Engineer: The target is the MRH domain of human glucosidase 2 subunit beta: SQCYELTTNEYVYRLCPFKLVSQKPKLGGSPTSLGTWGSWIGPDHDKFSAMKYEQGTGCWQGPNRSTTVRLLCGKETMVTSTTEPSRCEYLMELMTPAACPE

The starting binder is this antibody Fv: VH: QVQLQQSGPRLVRPSQTLSLTCAISGDSISSTSAAWSWIRQSPSRGLEWLGRTLYRSSFRNDYAVSVKSRITVNPDTSRNQFTLQLNSVTPEDTALYYCARYDIGRPGDPNAKVYWGQGTLVTVSS VL: QSALTQPASVSGSPGQSITISCTGTSSNIGRYDEPSWYQQHPDKAPKVLLYEVNIRPSGVSSRFSGSKSGNTASLTISGLQAEDQADYHCSSKDSNNTYVFGGGTKLTVL

Here is the predicted structure of the unmutated complex.
């Protein structure tokens, strides 16, 4: 299956749907797991709108890394953003035709 | 700028509950970048990590196995503080107690810091 | 007894390099890349020198370096100076979100 990447100033973030989310330093180094596939966590009326990846590499003195992937309607499948709203808990946005109403 | 100020009794009798408070200034106990910990030190046992609380959608607590049956760490958002409660103390609980704020670490961030309270020497004896 | 084993004392002369070992098990140091090292001068709280094996916080001298092999983490201090005389403590993750310390090592600079 296909994986999707987003390159930022410091990291390349990689989403392999239903498998793994990871980050790799742009200047070299081993990838770090941001979580493995867990479950769909969308609200009851839109259950398949968000994916949860869990049990990633632990942060020092913190939780194991995890990622929520929000699916957004778009013409192509691509990762459009990755943020870390809580330390070691990531929010990724995936644009995909599969998220479009129809 | 983060400062941790400890308070609580310095003498506790065996079988009683040890209760210490760590007041936080310069940060919020609800910070999602921080873990709030209790650590103690004694000559016979060295440094011992006792437990911590950290906030995500709610506070999550983790405790050392050796004290898990007797310890509670209580965050208090209204007072911006956290307490250590250790039940059924014995003289082996005599130690210098520290609260600490740990920056939760992440790859490539060399600026992780640990802020310590001033320490409270607690003696457990009759 | 401490969960992690450190030598009780080490000594060195100014300018030398020394290494302090910290030996645990496959369930702590061998499993996690979370060994950390603390320096503690008399009557002061511990200070973090290294975390996640070898990451040095800003403001910590590059003379301090760390490594891990199997179940043993190591702190190396190069170019020993008089102010390095202190107690050194290692720590590691032991199980789901719990932590353990070594017994500490007193470093004497001769």

Where do they meet?

Analyst: Structures and binding effects alike come from computer modelling, not measurement. Numbering is sequential along each chain; H: and L: mark the binder's heavy and light chains, and target residues have no prefix. The site centres on two target loops, Gly58 to Arg65 and Glu84 to Cys88, beside strand residues including Tyr11 and Glu89.

Engineer: What does H:p.Arg52Gln do? That CDR-H2 arginine hydrogen-bonds to the Gln61 backbone.

Analyst: Predicted binding is about the same, so the start remains the running best. Glutamine only grazes Gln61, suggesting that the bond is dispensable or offset by shifts elsewhere, such as a new salt bridge from H:Asp103 to Arg87.

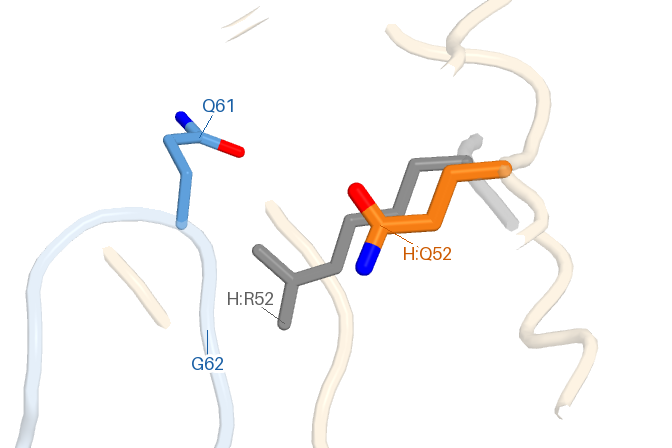
H:p.Arg52Gln beside Gln61 and Gly62, with the old side chain gray, the new one orange and target residues blue. Throughout, dashed lines are the polar contacts of just the one model drawn; some don't hold up in repeat predictions, and the text doesn't count them.

Engineer: And L:p.Tyr51Ile, at a framework tyrosine resting against Trp60?

Analyst: It makes little predicted difference, and tyrosine stays. Isoleucine also packs against Trp60, though L:Val48 loses that contact. An aromatic ring seems optional here.

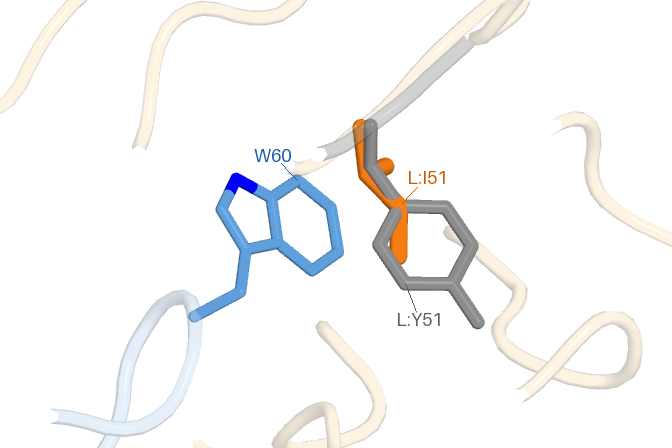
L:p.Tyr51Ile beside target Trp60.

Engineer: In CDR-H3, H:Gly105 shares a backbone hydrogen bond with Trp60. What about H:p.Gly105Pro?

Analyst: This mutant is a better predicted binder and becomes the running best. Proline trades the bond for packing against Trp60, while L:Lys93 gains a hydrogen bond to Asn64. The proline ring may both cover the tryptophan and stiffen the loop in a useful shape.

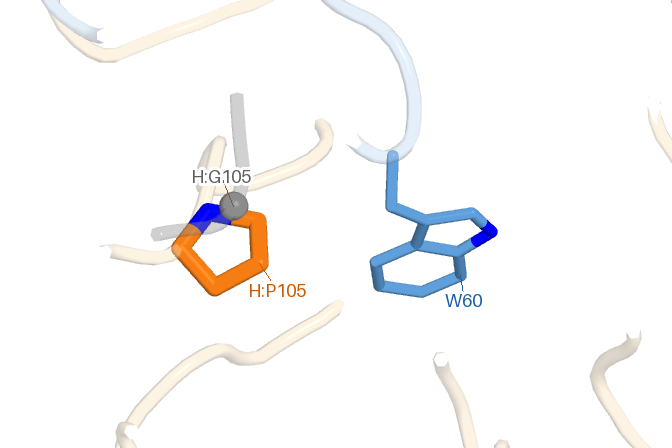
H:p.Gly105Pro beside target Trp60.

Engineer: Its neighbour H:Arg106 now forms salt bridges with Glu10 and Glu84 and lies against Arg87, despite their like charges. How does H:p.Arg106Lys fare?

Analyst: It is predicted to bind more weakly, so arginine stays. Lysine still touches Arg87 but makes neither salt bridge, and H:Arg60 loses its bridge to Glu89. Positive charge alone appears insufficient without arginine's reach and broad guanidinium group.

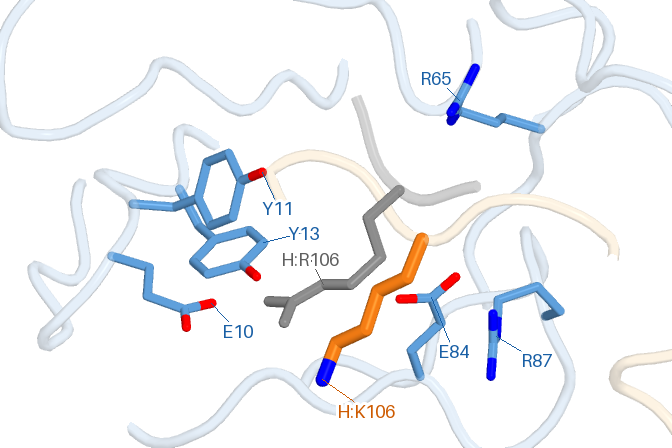
H:p.Arg106Lys among target residues including Glu10, Glu84 and Arg87.

Engineer: Take H:p.Tyr102Leu/H:p.Pro105Gly, both in CDR-H3. The tyrosine contacts Trp60 and Gln61, and the proline contacts Trp60.

Analyst: This is a far poorer predicted binder, and both edits are dropped. The complex cannot be modelled reliably, so new contacts are unknown. Since the start accommodates glycine, losing the tyrosine's broad ring probably matters, but the drop reflects both edits together.

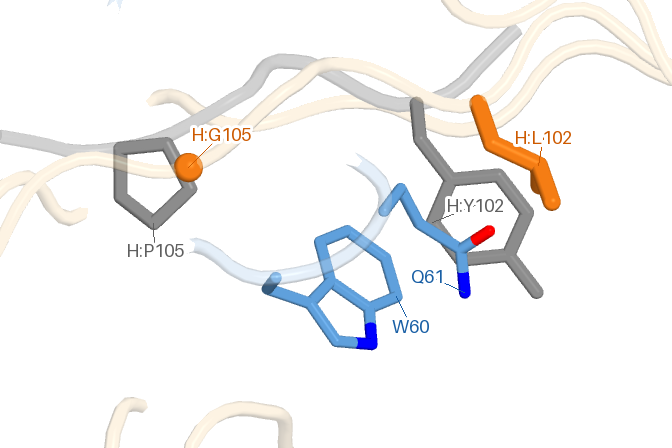
H:p.Tyr102Leu/H:p.Pro105Gly with target Trp60 and Gln61.

Engineer: What about L:p.Glu34Gln in CDR-L1? The glutamate touches Gly58 and Trp60 and hydrogen-bonds to the Cys59 backbone.

Analyst: It is predicted to boost binding slightly and joins the running best. Glutamine keeps the Trp60 contact and bonds to the backbones of Gly58 and Cys59. A neutral side chain may sit more comfortably than a negative one beside backbone carbonyls.

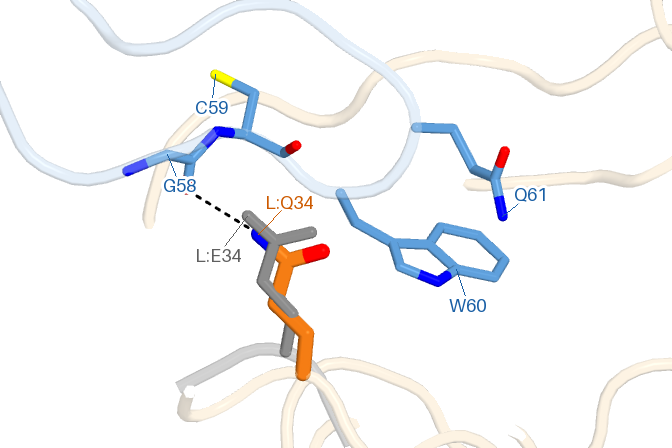
L:p.Glu34Gln beside target Gly58, Cys59, Trp60 and Gln61.

Engineer: And L:p.Ile55Thr, at a CDR-L2 position with no consistent target contact?

Analyst: Predicted binding is essentially unchanged, and isoleucine stays. Threonine makes no lasting contact either, so the position probably lies outside the interface.

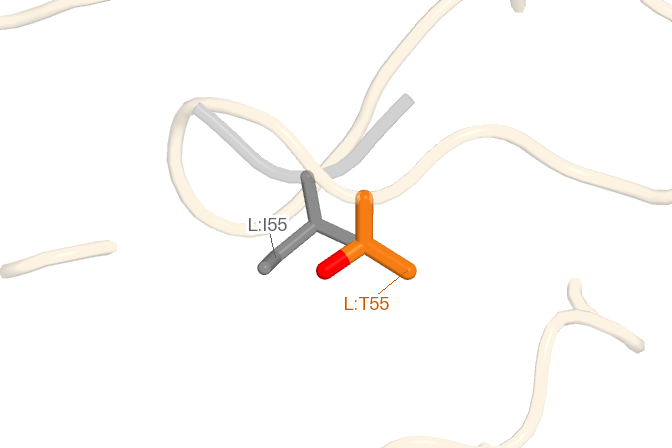
L:p.Ile55Thr, with no target residue near enough to draw.

Engineer: H:Arg52 still bonds to the Gln61 backbone. What happens with H:p.Arg52Glu?

Analyst: It is predicted to diminish binding greatly and is discarded. Glutamate hardly reaches Gln61, L:Tyr99 loses its bond to that backbone, and H:Arg106 loses its bridge to Glu10. Glutamine also gives up the arginine's bond, without penalty, so negative charge is the likelier problem, perhaps because this CDR faces Glu89.

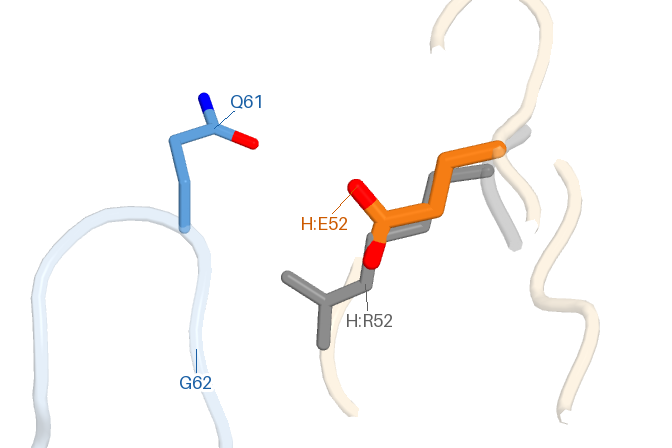
H:p.Arg52Glu beside target Gln61 and Gly62.

Engineer: In CDR-H3, H:Pro107 contacts Gln23, Thr32 and Arg65, and its backbone bonds to Tyr11. What does H:p.Pro107Ile do?

Analyst: The mutant is predicted to bind more tightly and becomes the running best. Isoleucine keeps the same partners, so the contacts alone do not explain the gain. Its larger, branched side chain may fit that surface more fully.

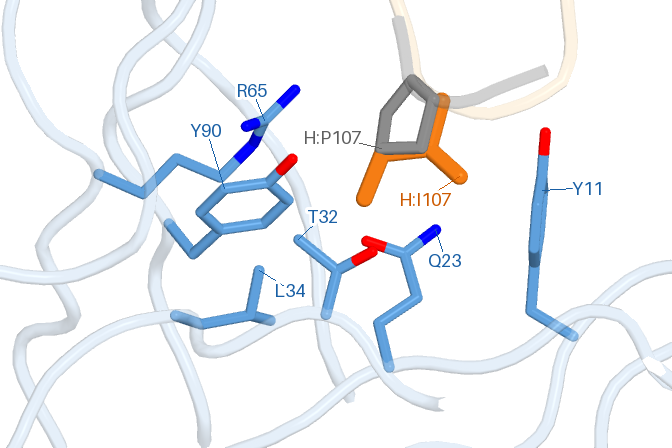
H:p.Pro107Ile among target residues including Tyr11, Gln23, Thr32 and Arg65.

Engineer: Consider H:p.Ala112Val/L:p.Asp94Thr. The CDR-H3 alanine just brushes Trp60, and the CDR-L3 aspartate has no persistent target contact.

Analyst: The pair gives a slightly better predicted binder, and both edits carry forward. Valine packs against Trp60. Threonine stays off the target, but neighbouring L:Lys93 gains bonds to the Cys59 and Gly62 backbones. Added packing or a repositioned lysine could be responsible; neither edit is tested alone.

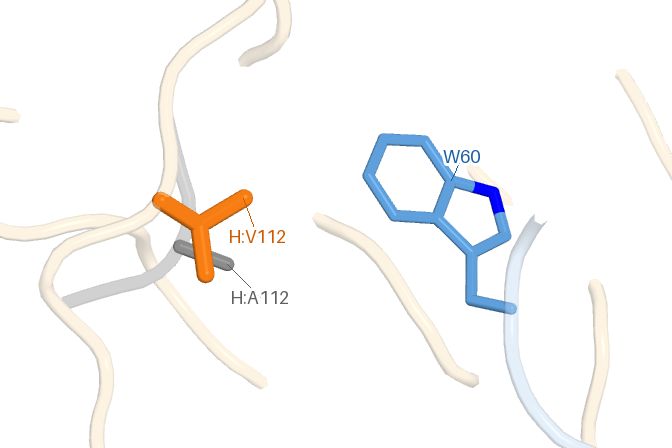
H:p.Ala112Val beside target Trp60.

Engineer: What about H:p.Ile104Thr? This CDR-H3 isoleucine touches Gln61, Gly62 and Arg87, and its backbone bonds to Arg87.

Analyst: Predicted binding holds level, so isoleucine stays. Threonine contacts Cys59, Gln61 and Arg87, keeps the Arg87 bond and adds one to the Gln61 backbone. Meanwhile H:Arg52 loses its Gln61 bond and H:Arg56 its Glu89 salt bridge, so gains and losses may cancel.

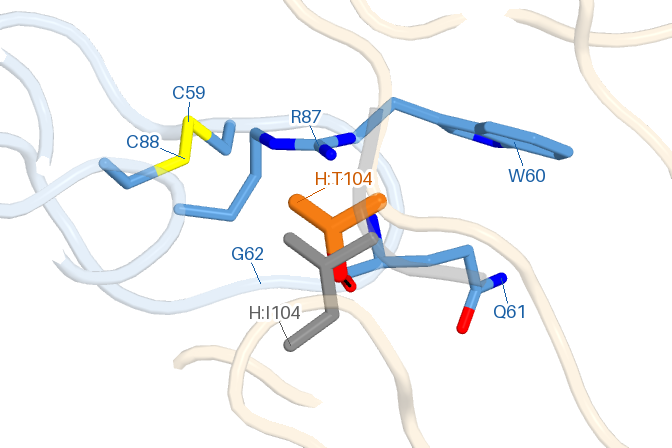
H:p.Ile104Thr among target residues including Cys59, Gln61, Gly62 and Arg87.

Engineer: And H:p.Ser33Trp, where a CDR-H1 serine rests against Arg87?

Analyst: It is neither a better nor a poorer predicted binder, and serine stays. Tryptophan spreads across Pro85, Ser86 and Arg87, but H:Arg106 loses its Glu84 bridge and H:Val112 its Trp60 contact. Those losses may offset the extra surface covered.

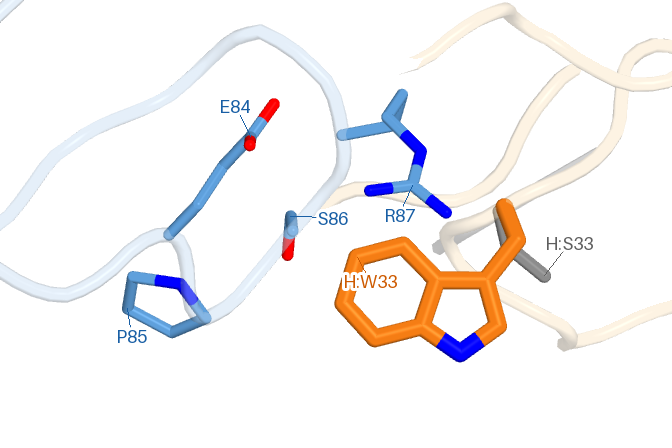
H:p.Ser33Trp beside target Glu84, Pro85, Ser86 and Arg87.

Engineer: L:Gln34 now bonds to the Gly58 backbone. How does L:p.Gln34Ala compare?

Analyst: It is predicted to bind about equally well, and glutamine is retained. Alanine loses that bond and only skims Trp60, while L:Lys93 switches its bonding to Asn64. This suggests that the earlier gain owes more to removing glutamate's charge than to glutamine's hydrogen bonds.

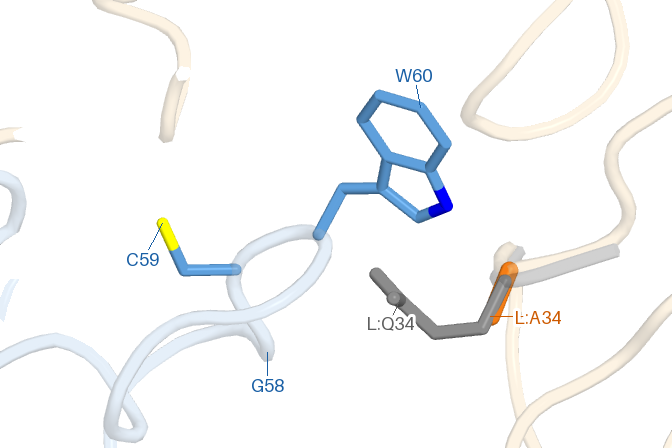
L:p.Gln34Ala beside target Gly58, Cys59 and Trp60.

Engineer: What does H:p.Arg52Leu do, given the arginine's bond to the Gln61 backbone?

Analyst: Predicted binding scarcely moves, and arginine stays. Leucine makes only glancing contact with Gln61. With glutamine and leucine both tolerated, the position seems to need no positive charge, though it disfavours a negative one.

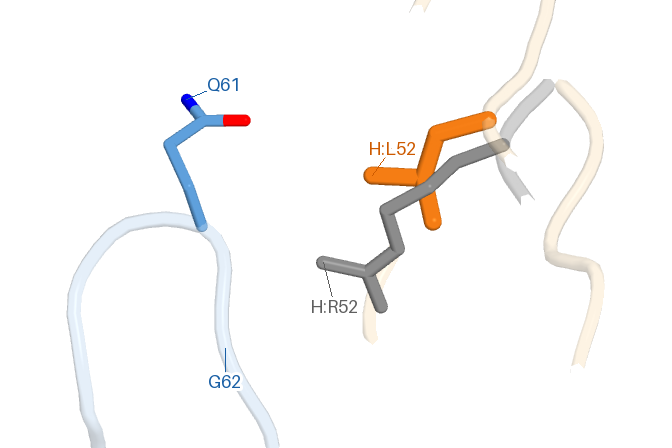
H:p.Arg52Leu beside target Gln61 and Gly62.

Engineer: Which design is best overall?

Analyst: The one carrying H:p.Gly105Pro/H:p.Pro107Ile/H:p.Ala112Val/L:p.Glu34Gln/L:p.Asp94Thr. It is a far better predicted binder than the start, with a confidently modelled interface. Its sequence is: VH: QVQLQQSGPRLVRPSQTLSLTCAISGDSISSTSAAWSWIRQSPSRGLEWLGRTLYRSSFRNDYAVSVKSRITVNPDTSRNQFTLQLNSVTPEDTALYYCARYDIPRIGDPNVKVYWGQGTLVTVSS VL: QSALTQPASVSGSPGQSITISCTGTSSNIGRYDQPSWYQQHPDKAPKVLLYEVNIRPSGVSSRFSGSKSGNTASLTISGLQAEDQADYHCSSKTSNNTYVFGGGTKLTVL

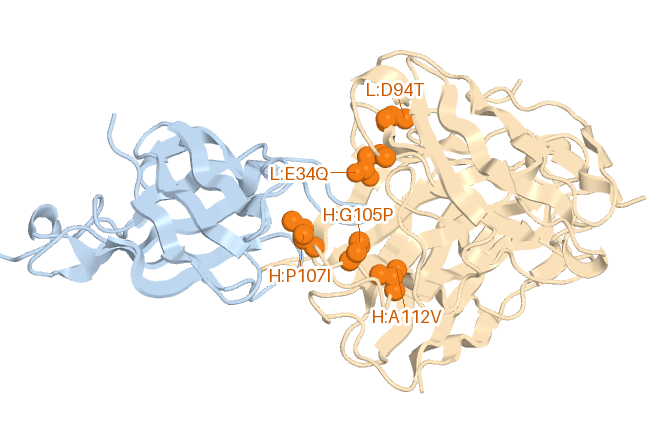
The whole final complex, with the target pale blue, the binder pale orange and side chains that differ from the start as orange spheres.

Engineer: So what does this target want from a binder?

Analyst: The predictions favor surrounding Trp60 with largely nonpolar side chains: H:Tyr102, H:Pro105, H:Val112, L:Val48 and L:Tyr51, where isoleucine also serves. Polar groups on L:Glu52, L:Lys93 and L:Tyr99 bond to that target loop's backbone. Around Arg87, H:Thr32 and H:Ile104 supply backbone hydrogen bonds, H:Arg56 and H:Arg60 pair with Glu89, and H:Arg106 reaches Glu84. Beside Tyr11, branched, hydrophobic H:Ile107 is preferred to proline.

They argue against glutamate in place of H:Arg52 or, more mildly, L:Gln34, against lysine in place of H:Arg106, and against losing the H:Tyr102 and H:Pro105 rings together. Extra bulk or an added hydrogen bond brings no predicted gain in the mutants where it simply replaces other contacts.